A minibinder for a Pseudomonas type III secretion protein

The starting design was a 69-residue minibinder that could not be placed with confidence anywhere on its target, a type III secretion protein from Pseudomonas. All structures and binding effects described here were computed, and none was measured.

Target sequence: MGPESFTAQLTQWLMGTEQDITLLEGDDAITLRRYPQCFLLCAQLTHQPPPTQSAMETWLRLGGASLAHFQGALSVEPSTGQLWLLQCAWQEANQAALFNQLESLLNQRDTWRSTAKRLAGTPPRLGPTPLRAQFY

Starting binder sequence: PPPISTEILPLAPGRPARVDLLRRGRRLSRYRASAFLDDEEPFATVAEVRAASPEDAVEQLRRRFEGVL

Predicted complex (target, then binder):
């Protein structure tokens, strides 16, 4: 018997005809969806909508500038406001290539979460403060 | 605020997407876009660009989304 795992569930879905599958890695949702010419890979980035416009702008800055086919696009689920990373994988990719692409997307998710957490912990840079001299 | 324009862009072969542009803040050079892959897709891809005009913003977004999706 093969391993009960994320990989086994994906392999079984790939061999079948179901439109989509959602897998959980801990509390994090991972959705794959069939389209005529590609699989859409979707990795949950946040569990709730960004609480402020400033928080949303932080995510948008992380999403800027990349033109590589293998980086996920920042996306919003309109019904919840939650953020996701989306990437198309071409239908003709073999299973190993698809799993590598998915792993890369999940690495992006983890990196962006870590970066966003670090930026959220940084005090805002405002005008003069009582401790202004400590910043010069 | 309502979008300043809505465009249909070919983000991938055979997959046109609706792109809504929003002007951000007091600076006219920042644009935020939400791109919808189709009516059945539950997600909207979002990006923000700095551009000289709405037309420039659309062209930058076309290139960005085409390279990702």
């Amino acid at each position: 018997m093969g391993p009960e795992s994320f990989t086994a569930q994906l392999t079984q879905w790939l061999m079948g005809t179901e439109q989509d599958i959602t897998l959980l890695e801990g509390d994090d949702a991972i959705t794959l969806r069939r389209y005529p010419q590609c699989f859409l890979l979707c990795a949950q980035l946040t569990h709730q909508p960004p609480p402020t416009q400033s928080a949303m702008e932080t995510w948008l800055r992380l999403g800027g500038a990349s033109l590589a086919h293998f980086q996920g696009a920042l996306s919003v689920e309109p019904s919840t406001g939650q953020l996701w990373l989306l990437q198309c994988a071409w239908q003709e990719a073999n299973q190993a290539a698809l799993f590598n692409q998915l792993e890369s997307l999940l690495n992006q998710r983890d990196t962006w979460r870590s970066t966003a957490k670090r930026l959220a912990g940084t005090p805002p840079r405002l005008g003069p403060t009582p401790l202004r001299a400590q910043f010069y | 605020p309502p979008p300043i324009s809505t465009e249909i862009l070919p983000l991938a072969p055979g997959r046109p997407a609706r792109v809504d542009l929003l002007r951000r803040g007091r600076r006219l050079s920042r644009y935020r876009a939400s791109a919808f892959l189709d009516d059945e897709e539950p997600f909207a891809t979002v990006a923000e660009v700095r551009a000289a005009s709405p037309e420039d913003a659309v062209e930058q977004l076309r290139r960005r989304f085409e390279g990702v999706l």

Each step changed the incumbent, the best binder so far, and was judged against it.

The first step was F43I, in a binder loop whose contacts were unknown for want of a reliable pose. The variant was inferior by the score. It too lacked a dependable placement, so no contact explained the cost of trading the aromatic ring for a branched chain.

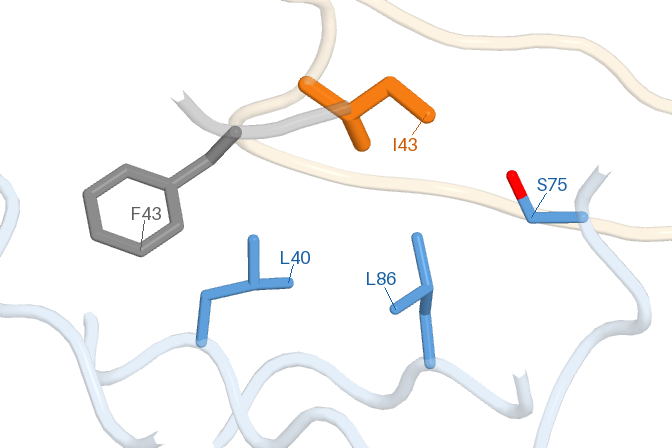
F43I near target L40, S75 and L86, with the old binder laid onto the new pose, the old side chain gray, the new one orange and target residues blue. The close-ups each come from a single predicted structure, whose polar contacts are dashed; the text counts only contacts that most of the models share.

The second step, F43L/A44L, put leucine at the same loop position and at its neighbor in the binder's fourth strand, neither with known partners. By the score, the pair was inferior. The pose remained uncertain, and the two effects could not be separated.

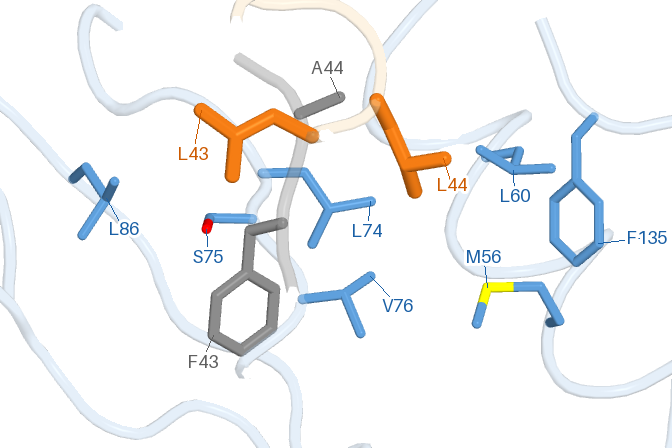
F43L/A44L overlaid in the new pose, near target L60, L74, S75, V76 and L86.

R24A/L69P removed a positive charge from one binder loop and put proline in another, again at positions without assignable contacts. This design scored as inferior to the incumbent. No trustworthy pose emerged to suggest why.

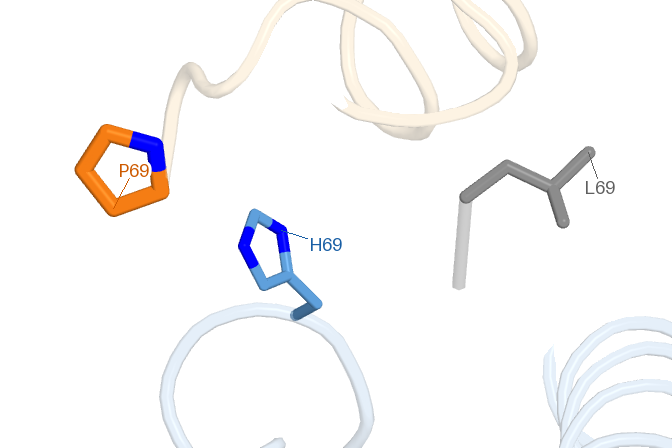
L69P overlaid in the new pose, beside target H69.

E48Y/V68R replaced an acid in the fourth strand with an aromatic residue and a valine in the binder's helix with a charged one. What the old residues touched was likewise unknown. The result was inferior by the score, its placement was unresolved, and the starting design stayed the incumbent.

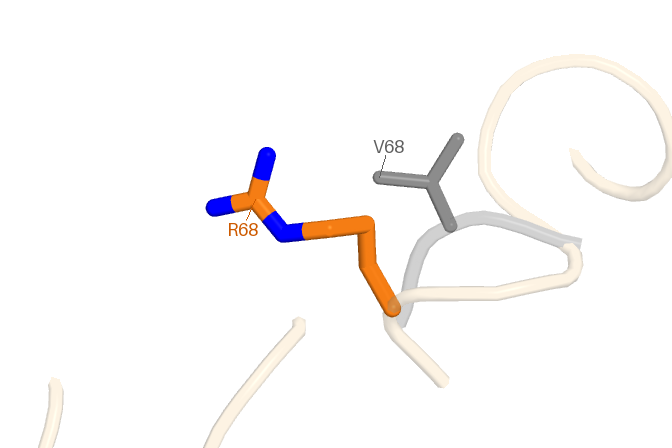
V68R overlaid in the new pose, with no target residue near enough to draw.

The fifth step, E41L/P42T/V46I, changed two loop residues and one in the fourth strand, all without established partners. It was far superior by the score and became the incumbent. The binder now had a defined seat. Its I46 lay against target L60 and made a backbone hydrogen bond with target L74, while binder A44 bonded similarly with target V76, pairing a strand from each protein. Binder L41 grazed target P78, and T42 lay at the fringe of target R33, V76, E77 and P78. Removing a charge, relaxing a proline's constraint or enlarging a nonpolar side chain might each have helped, but this step could not distinguish them.

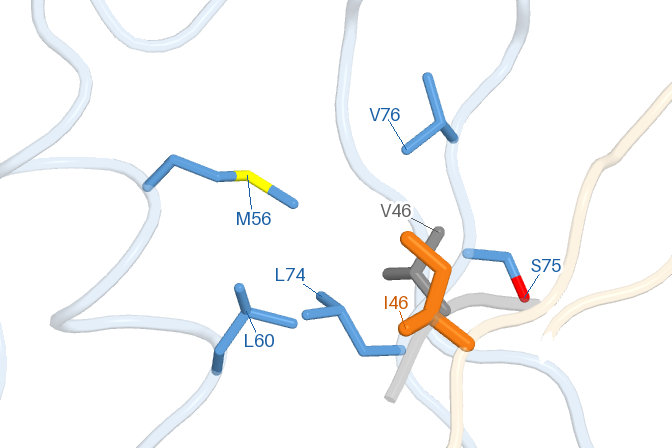
V46I among target M56, L60, L74, S75 and V76.

Next came F36I/T45W. Binder F36, in the third strand, had rested on target P78, and T45, in the fourth, had hydrogen-bonded to target S75 and the backbone of L74. The variant was inferior by the score. I36 had no lasting contact, and W45 leaned on target A73 without threonine's hydrogen bonds. Binder A44 gained a backbone hydrogen bond to target S75, while binder R64 left target A73. Losing the ring on proline, the polar bonds or both probably outweighed the gains.

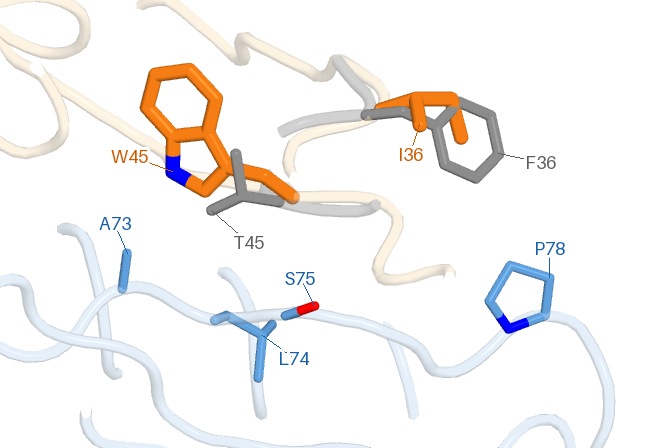
T45W and F36I with target A73, L74, S75 and P78.

L41A/F43Y altered the loop ahead of the paired strand, where L41 had brushed target P78 and F43 had nestled among target C42, E77, W84 and L86. The score judged it far inferior, and the binder could no longer be placed reliably. A tyrosine hydroxyl may have been costly in that largely nonpolar site, although shortening L41 could also have been responsible.

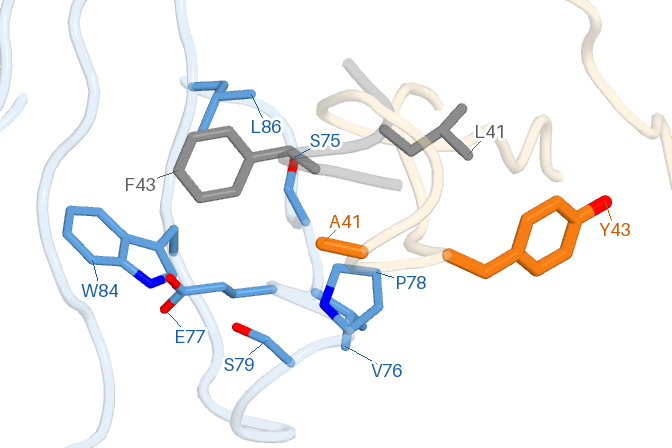
F43Y/L41A laid onto the earlier pose, near target E77, P78, W84 and L86.

The eighth step was E48M, at a fourth-strand glutamate that had only skirted target L60, G63 and G64. It was level with the incumbent by the score and was not kept. M48 packed against target L60, and binder F65 and V68 reached target C88, but binder R32 left L60 and binder D38 lost its hydrogen bond to target Y35. The gains and losses apparently balanced.

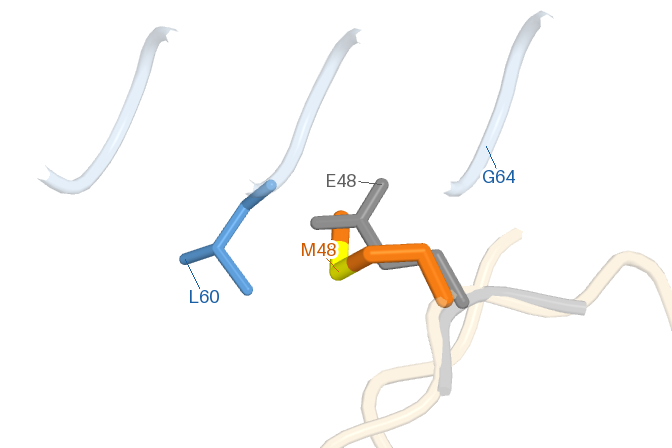
E48M beside target L60 and G64.

A44L was then made alone, at the fourth-strand alanine whose backbone had bonded to that of target V76. This variant was far superior by the score and took over as incumbent. L44 kept the same bond and added no steady contact, so the contacts did not explain the gain. Leucine suits a strand somewhat better than alanine and may have steadied the pairing. Its failure in the second step had come alongside F43L, in a binder with no settled pose.

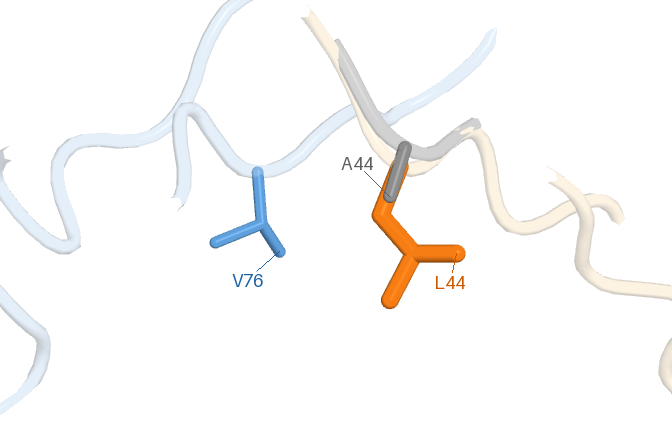
A44L opposite target V76.

T45I/I46V changed the adjoining strand positions, where T45 had hydrogen-bonded to target S75 and I46 had met target L60 and the backbone of L74. The score was essentially unchanged, and the incumbent stayed. I45 exchanged the hydrogen bond for packing against target A73 and L86, V46 preserved both of isoleucine's interactions, and binder F43 lost touch with target S75. These beta-branched residues all favor strands, which may explain the tolerance.

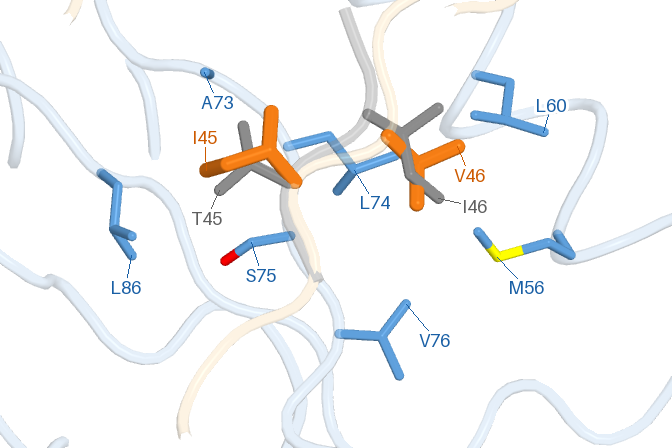
T45I/I46V with target L60, A73, L74, S75 and L86.

In the binder's helix, R64F/E66Y replaced an arginine that had hydrogen-bonded to the backbone of target Q71 and a glutamate that had scarcely reached target W90. The design proved far inferior by the score. F64 spread over target L67, Q71, G72 and A73, while Y66 remained marginal. The pose shifted, breaking the salt bridge from binder R32 to target E57 and taking binder F65 off target L40 and A73. The new packing seemingly did not repay those losses.

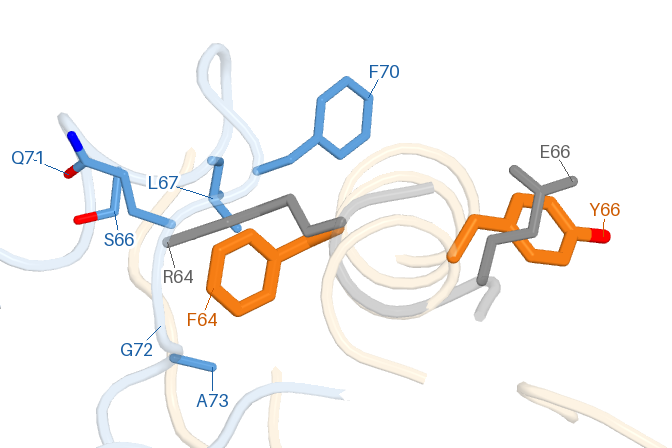
R64F/E66Y overlaid in the new pose, near target L67, Q71, G72 and A73.

The twelfth step, L41Q, placed a polar side chain where the loop leucine had lightly touched target P78. By the score it was far inferior. Q41 still grazed P78, but the binder moved: its F36 left P78, its R64 lost the bond to target Q71, and its F65 left target Q87. This single change showed that leucine mattered despite its slight contact, perhaps by organizing the loop. That reading also fitted the uncertain poses of designs with glutamate or alanine there.

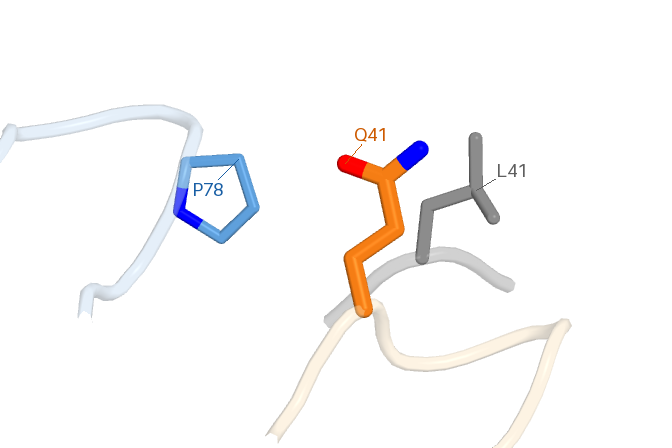
L41Q next to target P78.

R64I/F65Q returned to the helix, where R64 had bonded to target Q71 and F65 had covered target L40, A73, L86 and Q87. The variant scored as far inferior. I64 hardly reached target A73, and Q65 held no steady contact. In a shifted pose, binder L37, D38 and I46 gained packing against target L40, Y35 and M56, respectively, while binder R32, T45 and V68 lost their interactions with target E57, S75 and Y35. Glutamine was probably a poor match for the nonpolar patch, though the missing arginine may have contributed.

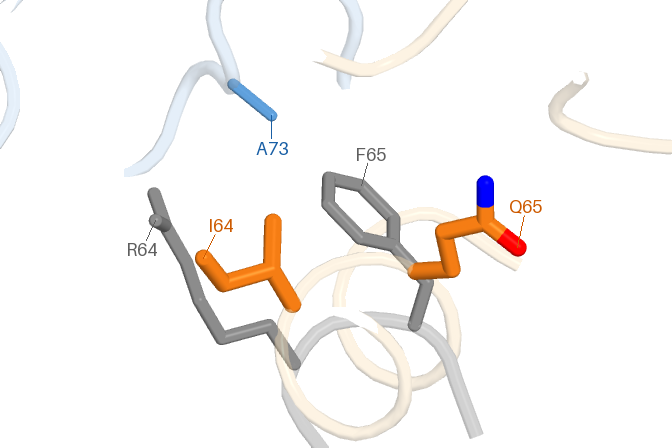
R64I/F65Q overlaid in the new pose, beside target A73.

L11I/L37V changed a first-strand leucine with no regular target partner and a loop leucine at the edge of target L86. It was superior by the score and became the incumbent. I11 still had no steady partner and V37 only brushed L86, while binder R32 lost packing against target L60 and binder F43 against target S75 and E77. The contacts offered no explanation, and an effect within the binder's own fold was one possibility.

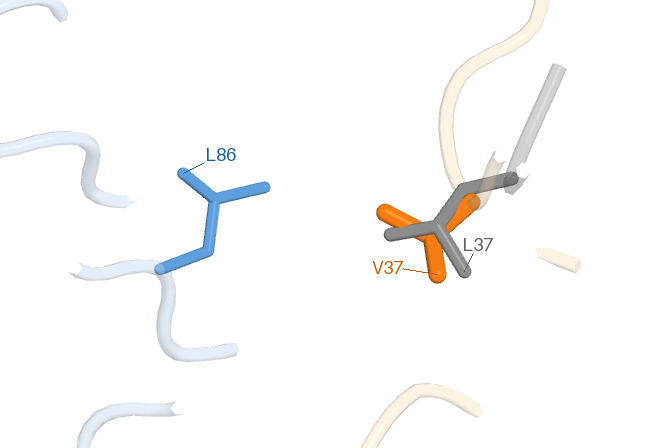
L37V near target L86.

R32G/E40G/F43L altered the third strand and the following loop. Binder R32 had formed a salt bridge with target E57, E40 had formed one with target R33 while lying near the like-charged target D20, and F43 had fitted against target C42, W84 and L86. The outcome was far inferior by the score. The binder took a different pose, with L43 on target A65 and T115, G32 skimming target N107 and T111, and G40 skimming target R118. Removing two salt bridges and a ring while adding flexible glycines likely left too little to specify the former site.

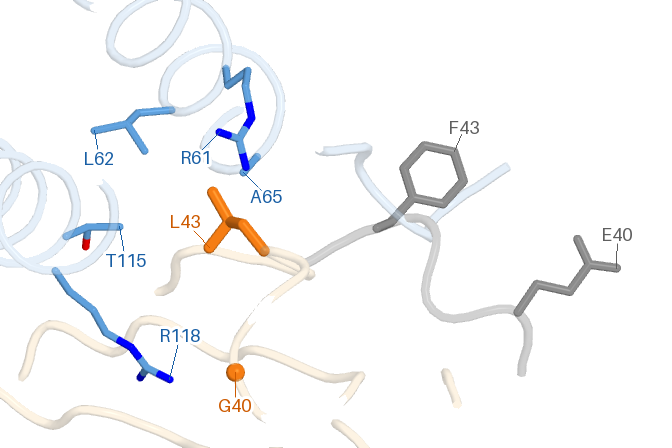
F43L and E40G overlaid in the new pose, near target A65, T115 and R118.

E40Y/I46W/G67L enlarged three binder residues: the loop glutamate paired with target R33, the strand isoleucine on target L60, and a helix glycine bordering target Y35, C38 and C88. The score placed it as far inferior. W46 kept the backbone bond and covered target M56, L60, L74, S75 and V76, and L67 met target Q37, C38 and W90, but Y40 only grazed target Q19 and R33. Binder R32 and D39 gained contacts with target L60 and Y35, whereas binder R64 and F65 lost packing against target A73 and Q87. The lost salt bridge or crowding by the added bulk may have outweighed the extra packing.

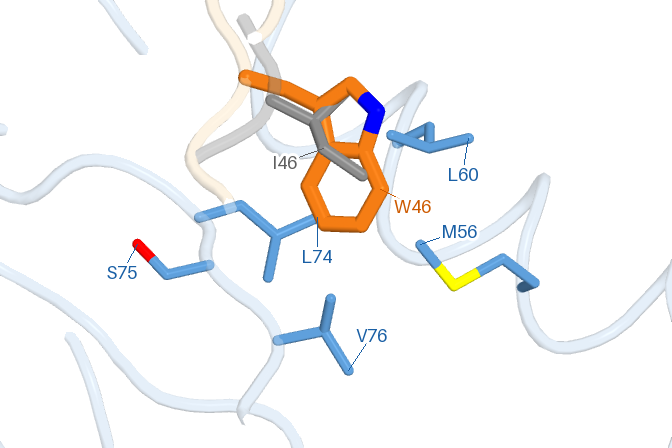
I46W among target M56, L60, L74, S75 and V76.

The best design overall carried L11I/L37V/E41L/P42T/A44L/V46I. It had a confident predicted interface and was far superior to the start by the score.

Final binder sequence: PPPISTEILPIAPGRPARVDLLRRGRRLSRYRASAFVDDELTFLTIAEVRAASPEDAVEQLRRRFEGVL

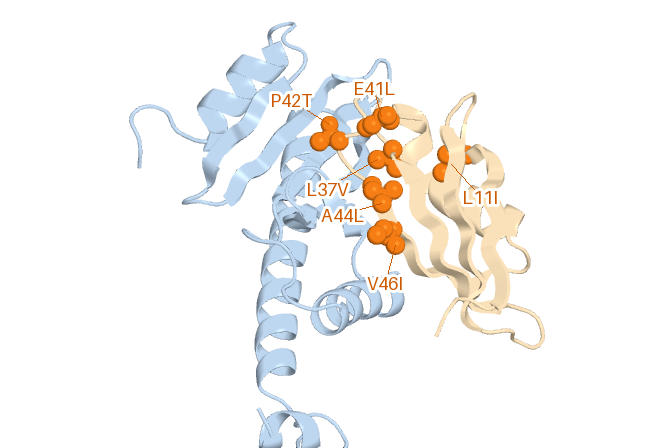
The final complex, with the target pale blue, the binder pale orange and side chains that differ from the start as orange spheres.

The predictions favored a binder strand paired with target L74 and V76, with leucine at binder position 44 and compact, beta-branched residues at 45 and 46. Nonpolar packing surrounded this pairing: binder F43 on target C42, W84 and L86, F65 on target L40, A73, L86 and Q87, F36 on target P78, and V68 on target Y35 and L40. Polar contacts completed the site, with binder R32 facing target E57, binder D38, E40 and T42 engaging target R33, and binder R64 bonding to the backbone of target Q71.

The predictions also favored leucine over a polar residue at binder position 41, despite its slight contact. They disfavored variants that replaced the interface phenylalanines, removed R64 or the salt bridges, or put tryptophan in the paired strand, although those cautions rested on combined changes. Extra packing brought no predicted benefit when it displaced existing contacts.